# Designing a minibinder against a helical face of Gloeobacter ferredoxin

A methionine, with its long, flexible, sulfur-bearing side chain, sat in the middle of this site on Gloeobacter ferredoxin. Around it, the target's helices presented leucines and an isoleucine, bordered by histidines and acidic residues. The binder was a 94-residue miniprotein.

Target sequence: MDGSQPAGSVQDQMWRCIDLCLSAHHMCLATAMHRIELGGEAADLAQVRLLLDCAELCQTHANLMSRQSEFHVRVSPLCAEACNRAATACEMLKDDPQAQACAKACRLASESCEKMTYAGSALGATA

Starting binder: DDDDDDDAAIAARARELFDFYMESHAIIHEAMKSGDKEAAKEVVADRLKELAKYEPKDDDDDDDDDDDDDLLAALRLLWRYIRARLRSFLLQLN

Computed backbone of the complex, before any changes:
Amino acid sequence: MDGSQPAGSVQDQMWRCIDLCLSAHHMCLATAMHRIELGGEAADLAQVRLLLDCAELCQTHANLMSRQSEFHVRVSPLCAEACNRAATACEMLKDDPQAQACAKACRLASESCEKMTYAGSALGATA
Amino acid sequence: DDDDDDDAAIAARARELFDFYMESHAIIHEAMKSGDKEAAKEVVADRLKELAKYEPKDDDDDDDDDDDDDLLAALRLLWRYIRARLRSFLLQLN
């Protein structure tokens, strides 16, 4: 790794964040369907709504980053919060491989969104 | 007894909706890769037309106060989300 200062390291973080957000988007939708299949307490309307909200925020954040919209830094913390709440809800379905996979995808997306948040805060605090 | 069968039917419809969305996503993605925006718009519009046929129960027992309606309400949320997502693809192509 000698001598290389990656000039595009913020861009690499952005592409990774896009990928993680789209993965969380798909996992949240799959898990919403999964909760409906389980029925009962798993299909609680508030939990299904949370997953759908997280899926939409993840897609929106990915779209903003793909366009390099100035608004992506303002959406990053909201997307991170939604992902953490979705992950917590998924972790409550213990011994459920689908839900556990969704939680992992959401935690990874949240960590990446947080990195985008503070990177934007450090660079664009005057904006 | 009969209520259990209704729940199983709703669960099956949720799986059909999710499968439809994943299929639609793949078809739309492939159409968008072609670079032909008008062809992609037609694909999305056709998938939106087909989605309408999956709309959960539109006139039976449409009261929001029943306890059994929580599962149906969840199915409606999923359907409305998928509709909004497909519409968003169409807007991206304009």

All structures here were computed, and every verdict on binding was a prediction drawn from a modeled interface, with nothing measured. Each mutant was built on the best design so far, called the working design, and compared with it.

## Binder helices 1 and 3

R15P+L71F+L77S+Y81L was a poorer predicted binder than the starting design. Neither could be placed on the target with confidence, so there were no reliable contacts to compare. Proline tends to disrupt a helix, and serine offers much less hydrophobic surface than leucine, but no single mutation could be blamed. The starting sequence remained the working design.

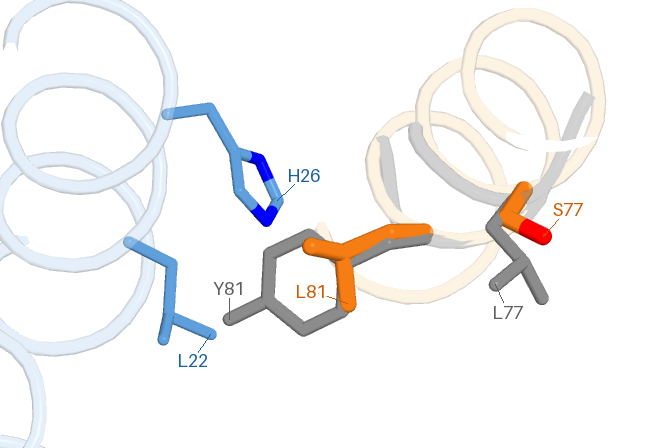
Y81L and L77S near target Leu22 and His26, with the old binder laid onto the new pose; old side chains are gray, new ones orange and target residues blue. These views use one predicted model apiece and draw its polar contacts as dashes; the text follows the consensus of the predictions, so the two can differ.

H25E was predicted to strengthen binding greatly. With histidine at this helix 1 position, the binder had no dependable pose. With glutamate it had one, in which binder Glu25 lay against target His26 and hydrogen-bonded to it. A carboxylate is a good acceptor for an imidazole NH, so this pairing may have helped fix the binder's position. The mutation was carried forward.

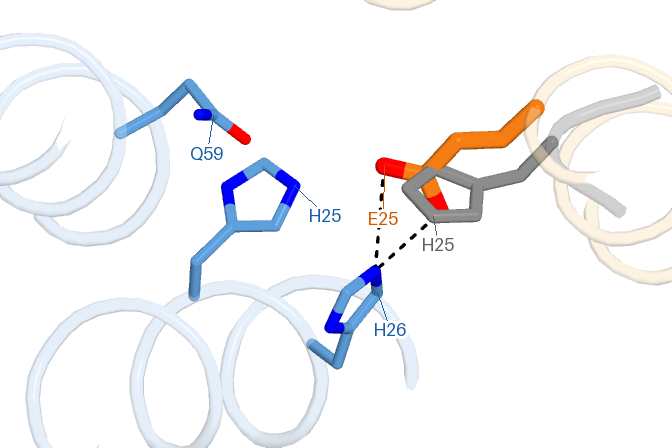
H25E, shown with target His25, His26 and Gln59.

F18H was a better predicted binder. The histidine, also on helix 1, rested on target Leu29, Ala30 and Met33, just as the phenylalanine had, while binder Leu77 picked up a contact with target Val48. The smaller, more polar ring may have let the helices seat a little differently, though its unchanged partners left the reason open. His18 joined the working design.

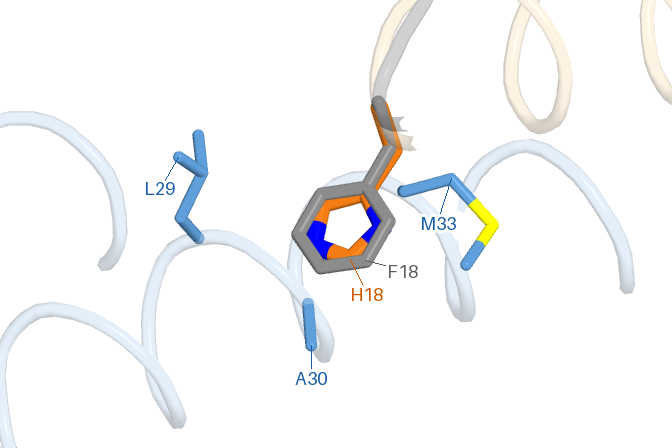
F18H against target Leu29, Ala30 and Met33.

## The target's loop and the surfaces beside it

With D6A+K37R+L71M, predicted affinity rose. Binder positions 6 and 37 had no lasting contact with the target before or after. On helix 3, Leu71 had leaned on target Ile36, whereas Met71 reached Gly39 in the loop and Ala43 just beyond it. A flexible, unbranched side chain plausibly suited the shallow surface of these small residues, but its contribution was not isolated. All three mutations were kept.

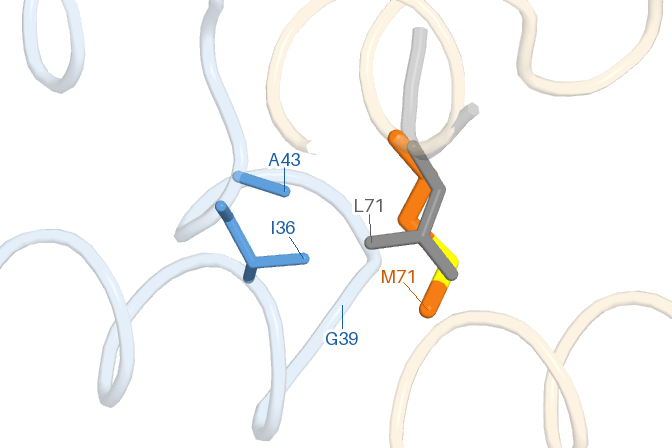
L71M beside target Ile36, Gly39 and Ala43.

R15N+D70G+A74S was less likely to bind, by the model. Binder Arg15 had lain across target Met33 and formed a salt bridge with Glu37, and the shorter, neutral asparagine only grazed them. Gly70 removed a negative charge near target Asp44 but also gave up a hydrogen bond to the Leu45 backbone. Ser74 kept the alanine's contacts with target Ile36 and Val48 and added a hydrogen bond to the Ala43 backbone. The losses apparently outweighed that gain, and the mutant was dropped.

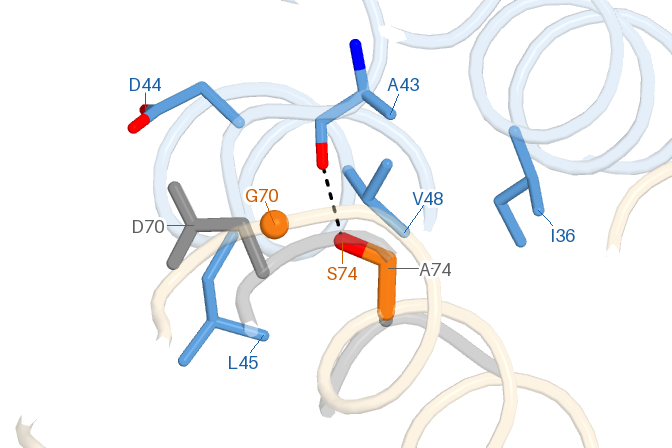
A74S and D70G among target Ile36, Ala43, Asp44, Leu45 and Val48.

## Helix 3 near target Glu56 and Gln59

F89D was predicted to weaken binding. Neither residue at binder position 89 held a steady contact with the target. One helical turn away, however, binder Arg85 exchanged its hydrogen bond to target Gln59 for a salt bridge with Glu56. That exchange, or the loss of phenylalanine's packing within the binder, might have been the cost. A new salt bridge evidently did not guarantee a better design, and Phe89 stayed.

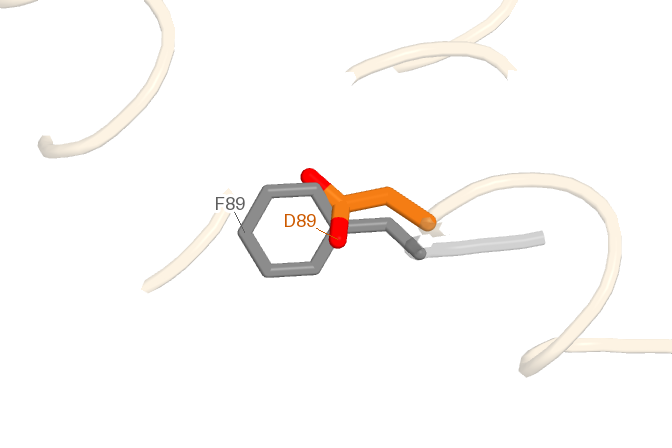
F89D, with no target residue close enough to be drawn.

Predicted affinity fell sharply with A14G+L75F+R85K. Binder Ala14 had sat against target Ile36, while glycine merely brushed Met33. Position 75 was at the fringe of Ile36 either way. Lys85 lost arginine's hydrogen bond and close fit to Gln59, making only glancing contacts.

Although binder Arg15 gained packing against target Glu37, His18 lost Leu29, and both Met22 and Glu25 lost interactions with target His26. This suggested that helix 1 had shifted, perhaps loosened by the glycine. None of the mutations was kept.

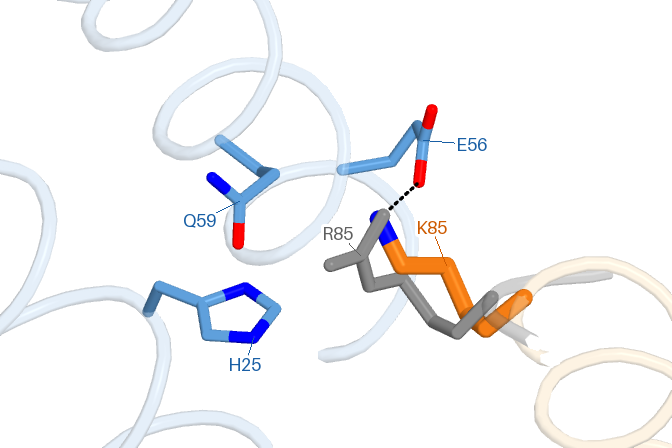
R85K near target His25, Glu56 and Gln59.

Y81Q made a poorer predicted binder. Binder Tyr81 had spread over target His25, Leu29, Leu52, Ala55 and Glu56, hydrogen-bonding to Glu56 through both its side chain and its backbone. Glutamine retained Leu29 and Leu52 and found a hydrogen bond to the Leu52 backbone, but lost the rest. Tyrosine's broad ring and polar tip seemed well matched to a hydrophobic patch with an acidic edge, and it was retained.

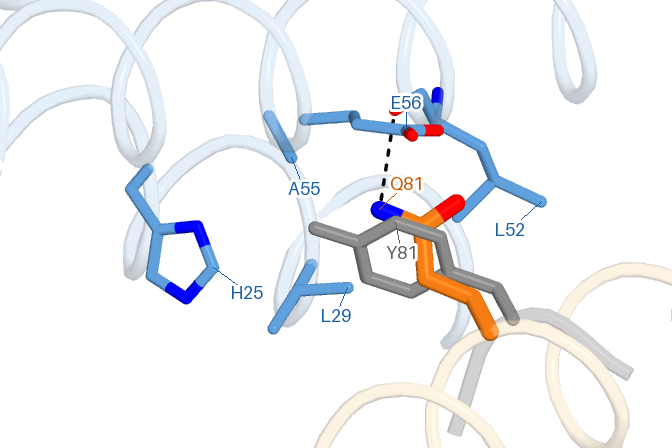
Y81Q with target His25, Leu29, Leu52, Ala55 and Glu56.

## The hydrophobic face and its rim

A14W+A73W+L77Q was far less likely to bind, by the model, and had no trustworthy pose. In the working design, binder Ala14 touched target Ile36, Ala73 touched Leu45, and Leu77 nestled against Leu45, Arg49 and Leu52. Tryptophans may have been too large where alanines had sufficed, and glutamine put a polar amide on a largely greasy surface. These effects could not be separated, and the mutant was set aside.

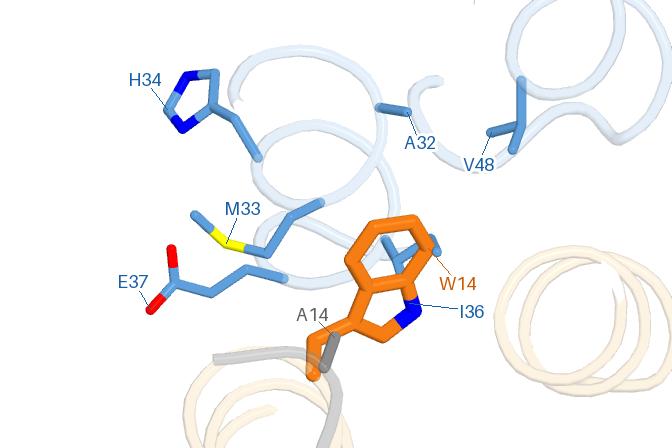
A14W near target Met33, Ile36 and Glu37, with the mutant laid onto the earlier design's pose.

I10E+R15D+Y21F was predicted to weaken binding severely, and the model could no longer settle on a complex. Binder Ile10 had only skimmed target Ile36, and Tyr21 had rested on Leu29. Aspartate at position 15 would have replaced the salt bridge to target Glu37 with repulsion, and Glu10 added more negative charge along the same helix. That was a reasonable suspect, though the missing tyrosine hydroxyl could also have mattered. The working design was unchanged.

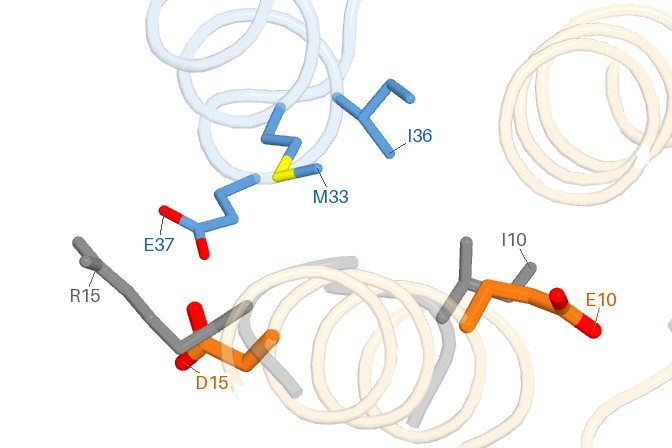
R15D and I10E near target Met33, Ile36 and Glu37.

M22I left predicted affinity about the same. Binder Met22 had packed against target His26, and the shorter, branched isoleucine hardly reached it. This contact therefore seemed to contribute little, and methionine stayed in the working design.

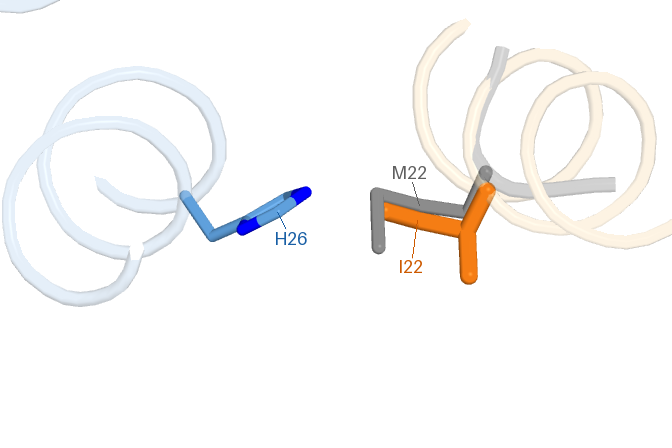
M22I beside target His26.

I10F+A11G+Y21H+L77F was a much poorer predicted binder, with no reliable placement on the target. Binder Ala11 had touched target Glu37, and glycine removed its methyl group along with some helix propensity. Histidine offered target Leu29 a smaller ring than Tyr21 had. Phenylalanine added rigid bulk both at peripheral position 10 and where Leu77 had fitted against target Leu45, Arg49 and Leu52. Any of these could have contributed, and all were discarded.

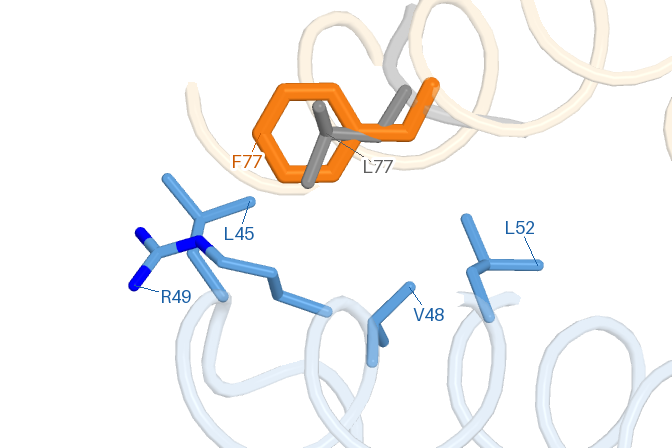
L77F among target Leu45, Val48, Arg49 and Leu52.

## The loop edge and positions outside the contact surface

D70R made no appreciable difference to predicted binding. Binder Asp70 had sat close to the like charge of target Asp44, yet arginine formed no salt bridge there and lay against Ala43 instead. The hydrogen bond to the Leu45 backbone disappeared, as did binder Ala73's contact with Leu45. Relief of the repulsion may have been offset by these losses. Asp70 was retained.

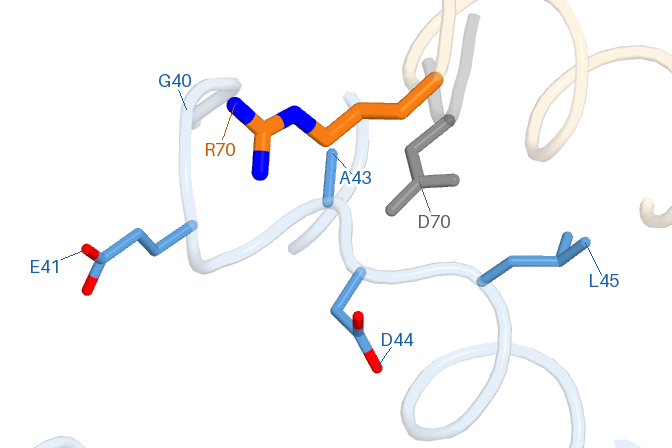
D70R near target Ala43, Asp44 and Leu45.

M32K was about as likely to bind, by the model, as the working design. Neither side chain at this helix 1 position engaged the target consistently, which fitted the tolerance for a new charge. The mutation was not adopted.

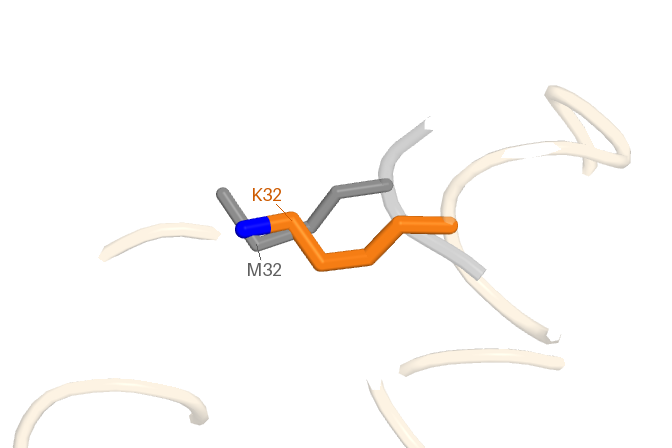
M32K, with no target residue near enough to be shown.

With A73E, predicted affinity held roughly level. Binder Glu73 touched target Leu45 as alanine had, presumably through its methylene groups, with the carboxylate free to face solvent. The position could evidently take a longer, charged residue, but with no clear gain Ala73 stayed.

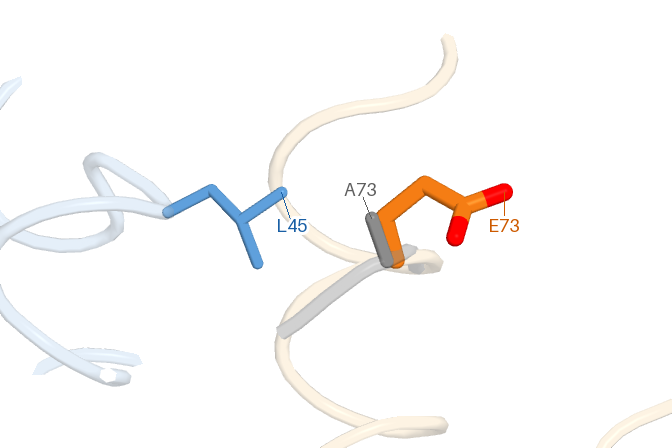
A73E against target Leu45.

L17V+M22I+S34T+K49S was predicted to strengthen binding. Binder positions 17, 34 and 49 made no sustained target contact in either form, and Ile22 again had less contact with target His26 than methionine. The contacts did not explain the improvement. Since M22I alone had been neutral, the other mutations or the combination probably mattered, perhaps through the binder's own fold. All four entered the working design.

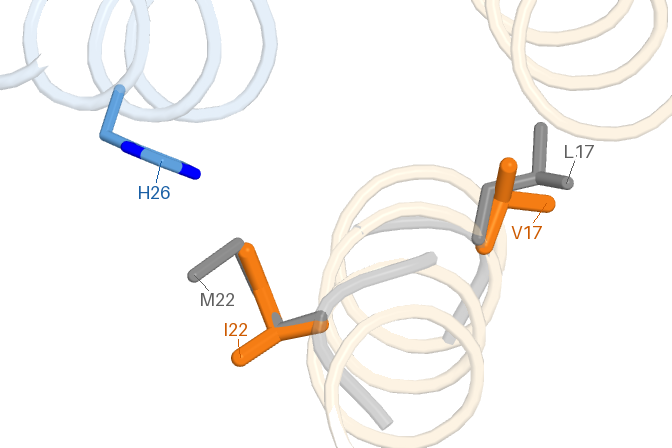
M22I and L17V, shown with target His26.

## Around target Met33

R15Y+H18L+D70K was much less likely to bind, by the model, and yielded no convincing pose. Tyrosine could not reproduce binder Arg15's salt bridge to target Glu37, and leucine replaced the flat His18 ring that had covered Leu29, Ala30 and Met33. Lys70 reversed the charge near target Asp44. Because arginine had been tolerated at position 70, the helix 1 mutations were the likelier culprits. The mutant was not carried forward.

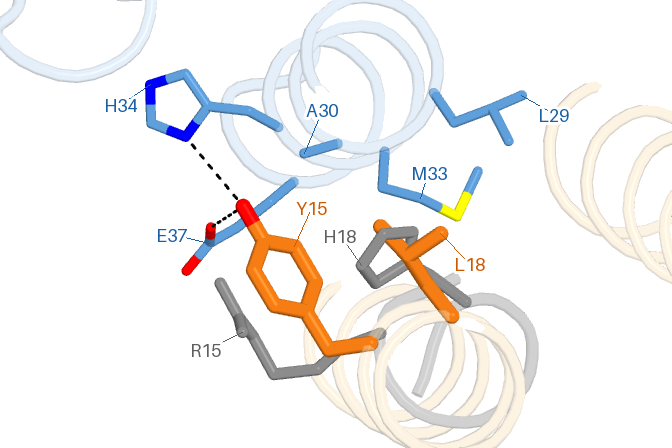
H18L and R15Y near target Leu29, Ala30, Met33 and Glu37.

Predicted affinity fell steeply with A14N+R15M+L78F+R85L, whose pose was also too uncertain to read. Methionine and leucine lacked the polar groups with which binder Arg15 and Arg85 had engaged target Glu37 and Gln59. Asparagine and phenylalanine added bulk where binder Ala14 had met target Ile36 and Leu78 had met Met33 and Ile36. Lost polar bonds and crowding were both plausible causes, and the working design stood.

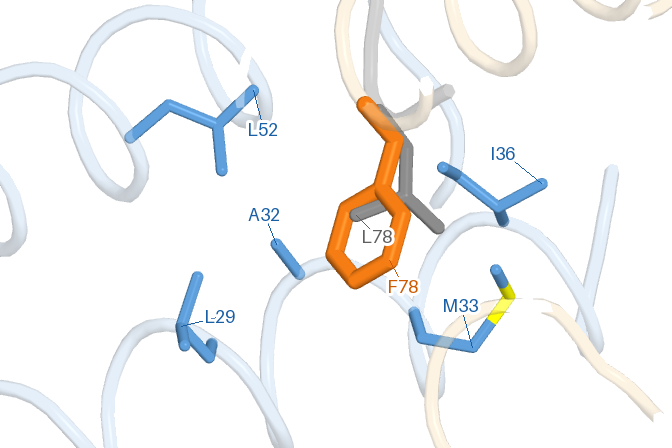
L78F among target Leu29, Met33, Ile36 and Leu52.

## The assembled interface

The best design carried D6A+L17V+F18H+M22I+H25E+S34T+K37R+K49S+L71M. It was a far better predicted binder than the start, and its interface was modeled with confidence.

Final binder: DDDDDADAAIAARAREVHDFYIESEAIIHEAMKTGDREAAKEVVADRLSELAKYEPKDDDDDDDDDDDDDMLAALRLLWRYIRARLRSFLLQLN

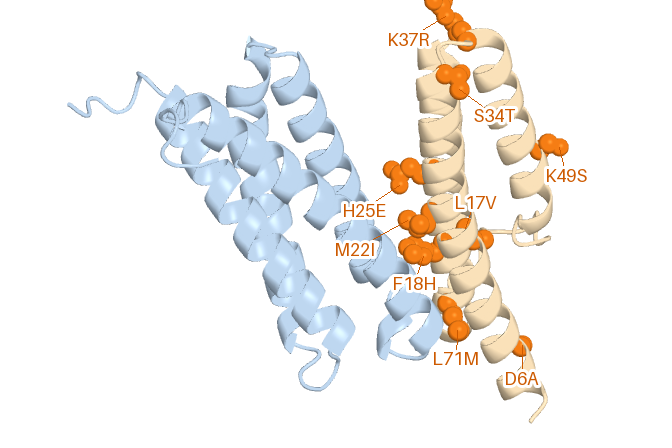
The final complex, with the target pale blue, the binder pale orange and side chains that differed from the start as orange spheres.

The predictions favored two binder helices covering the target's hydrophobic strip of Leu29, Met33, Ile36, Val48 and Leu52, with polar partners at its edges. Single mutations gave the clearest guidance: glutamate at binder position 25 to hydrogen-bond with target His26, histidine over phenylalanine at 18, and tyrosine over glutamine at 81 to span the leucines and reach Glu56.

The remaining preferences were less certain, resting on combined mutations or on contacts alone. The favored design had small alanines at binder positions 11, 14 and 74, leucines at 77 and 78, Tyr21 on target Leu29, and a flexible Met71 over target Ile36, Gly39 and Ala43. Binder Arg15 paired with target Glu37, and Arg85 with Gln59. Binder positions 22, 32, 70 and 73 each tolerated the substitution tested alone.

The predictions argued against mutants that replaced either of those arginines, put glycine or larger residues at position 14, or made Leu77 polar or aromatic. They also disfavored aspartate at binder position 89, a reminder that a residue need not touch the target to affect the modeled interface.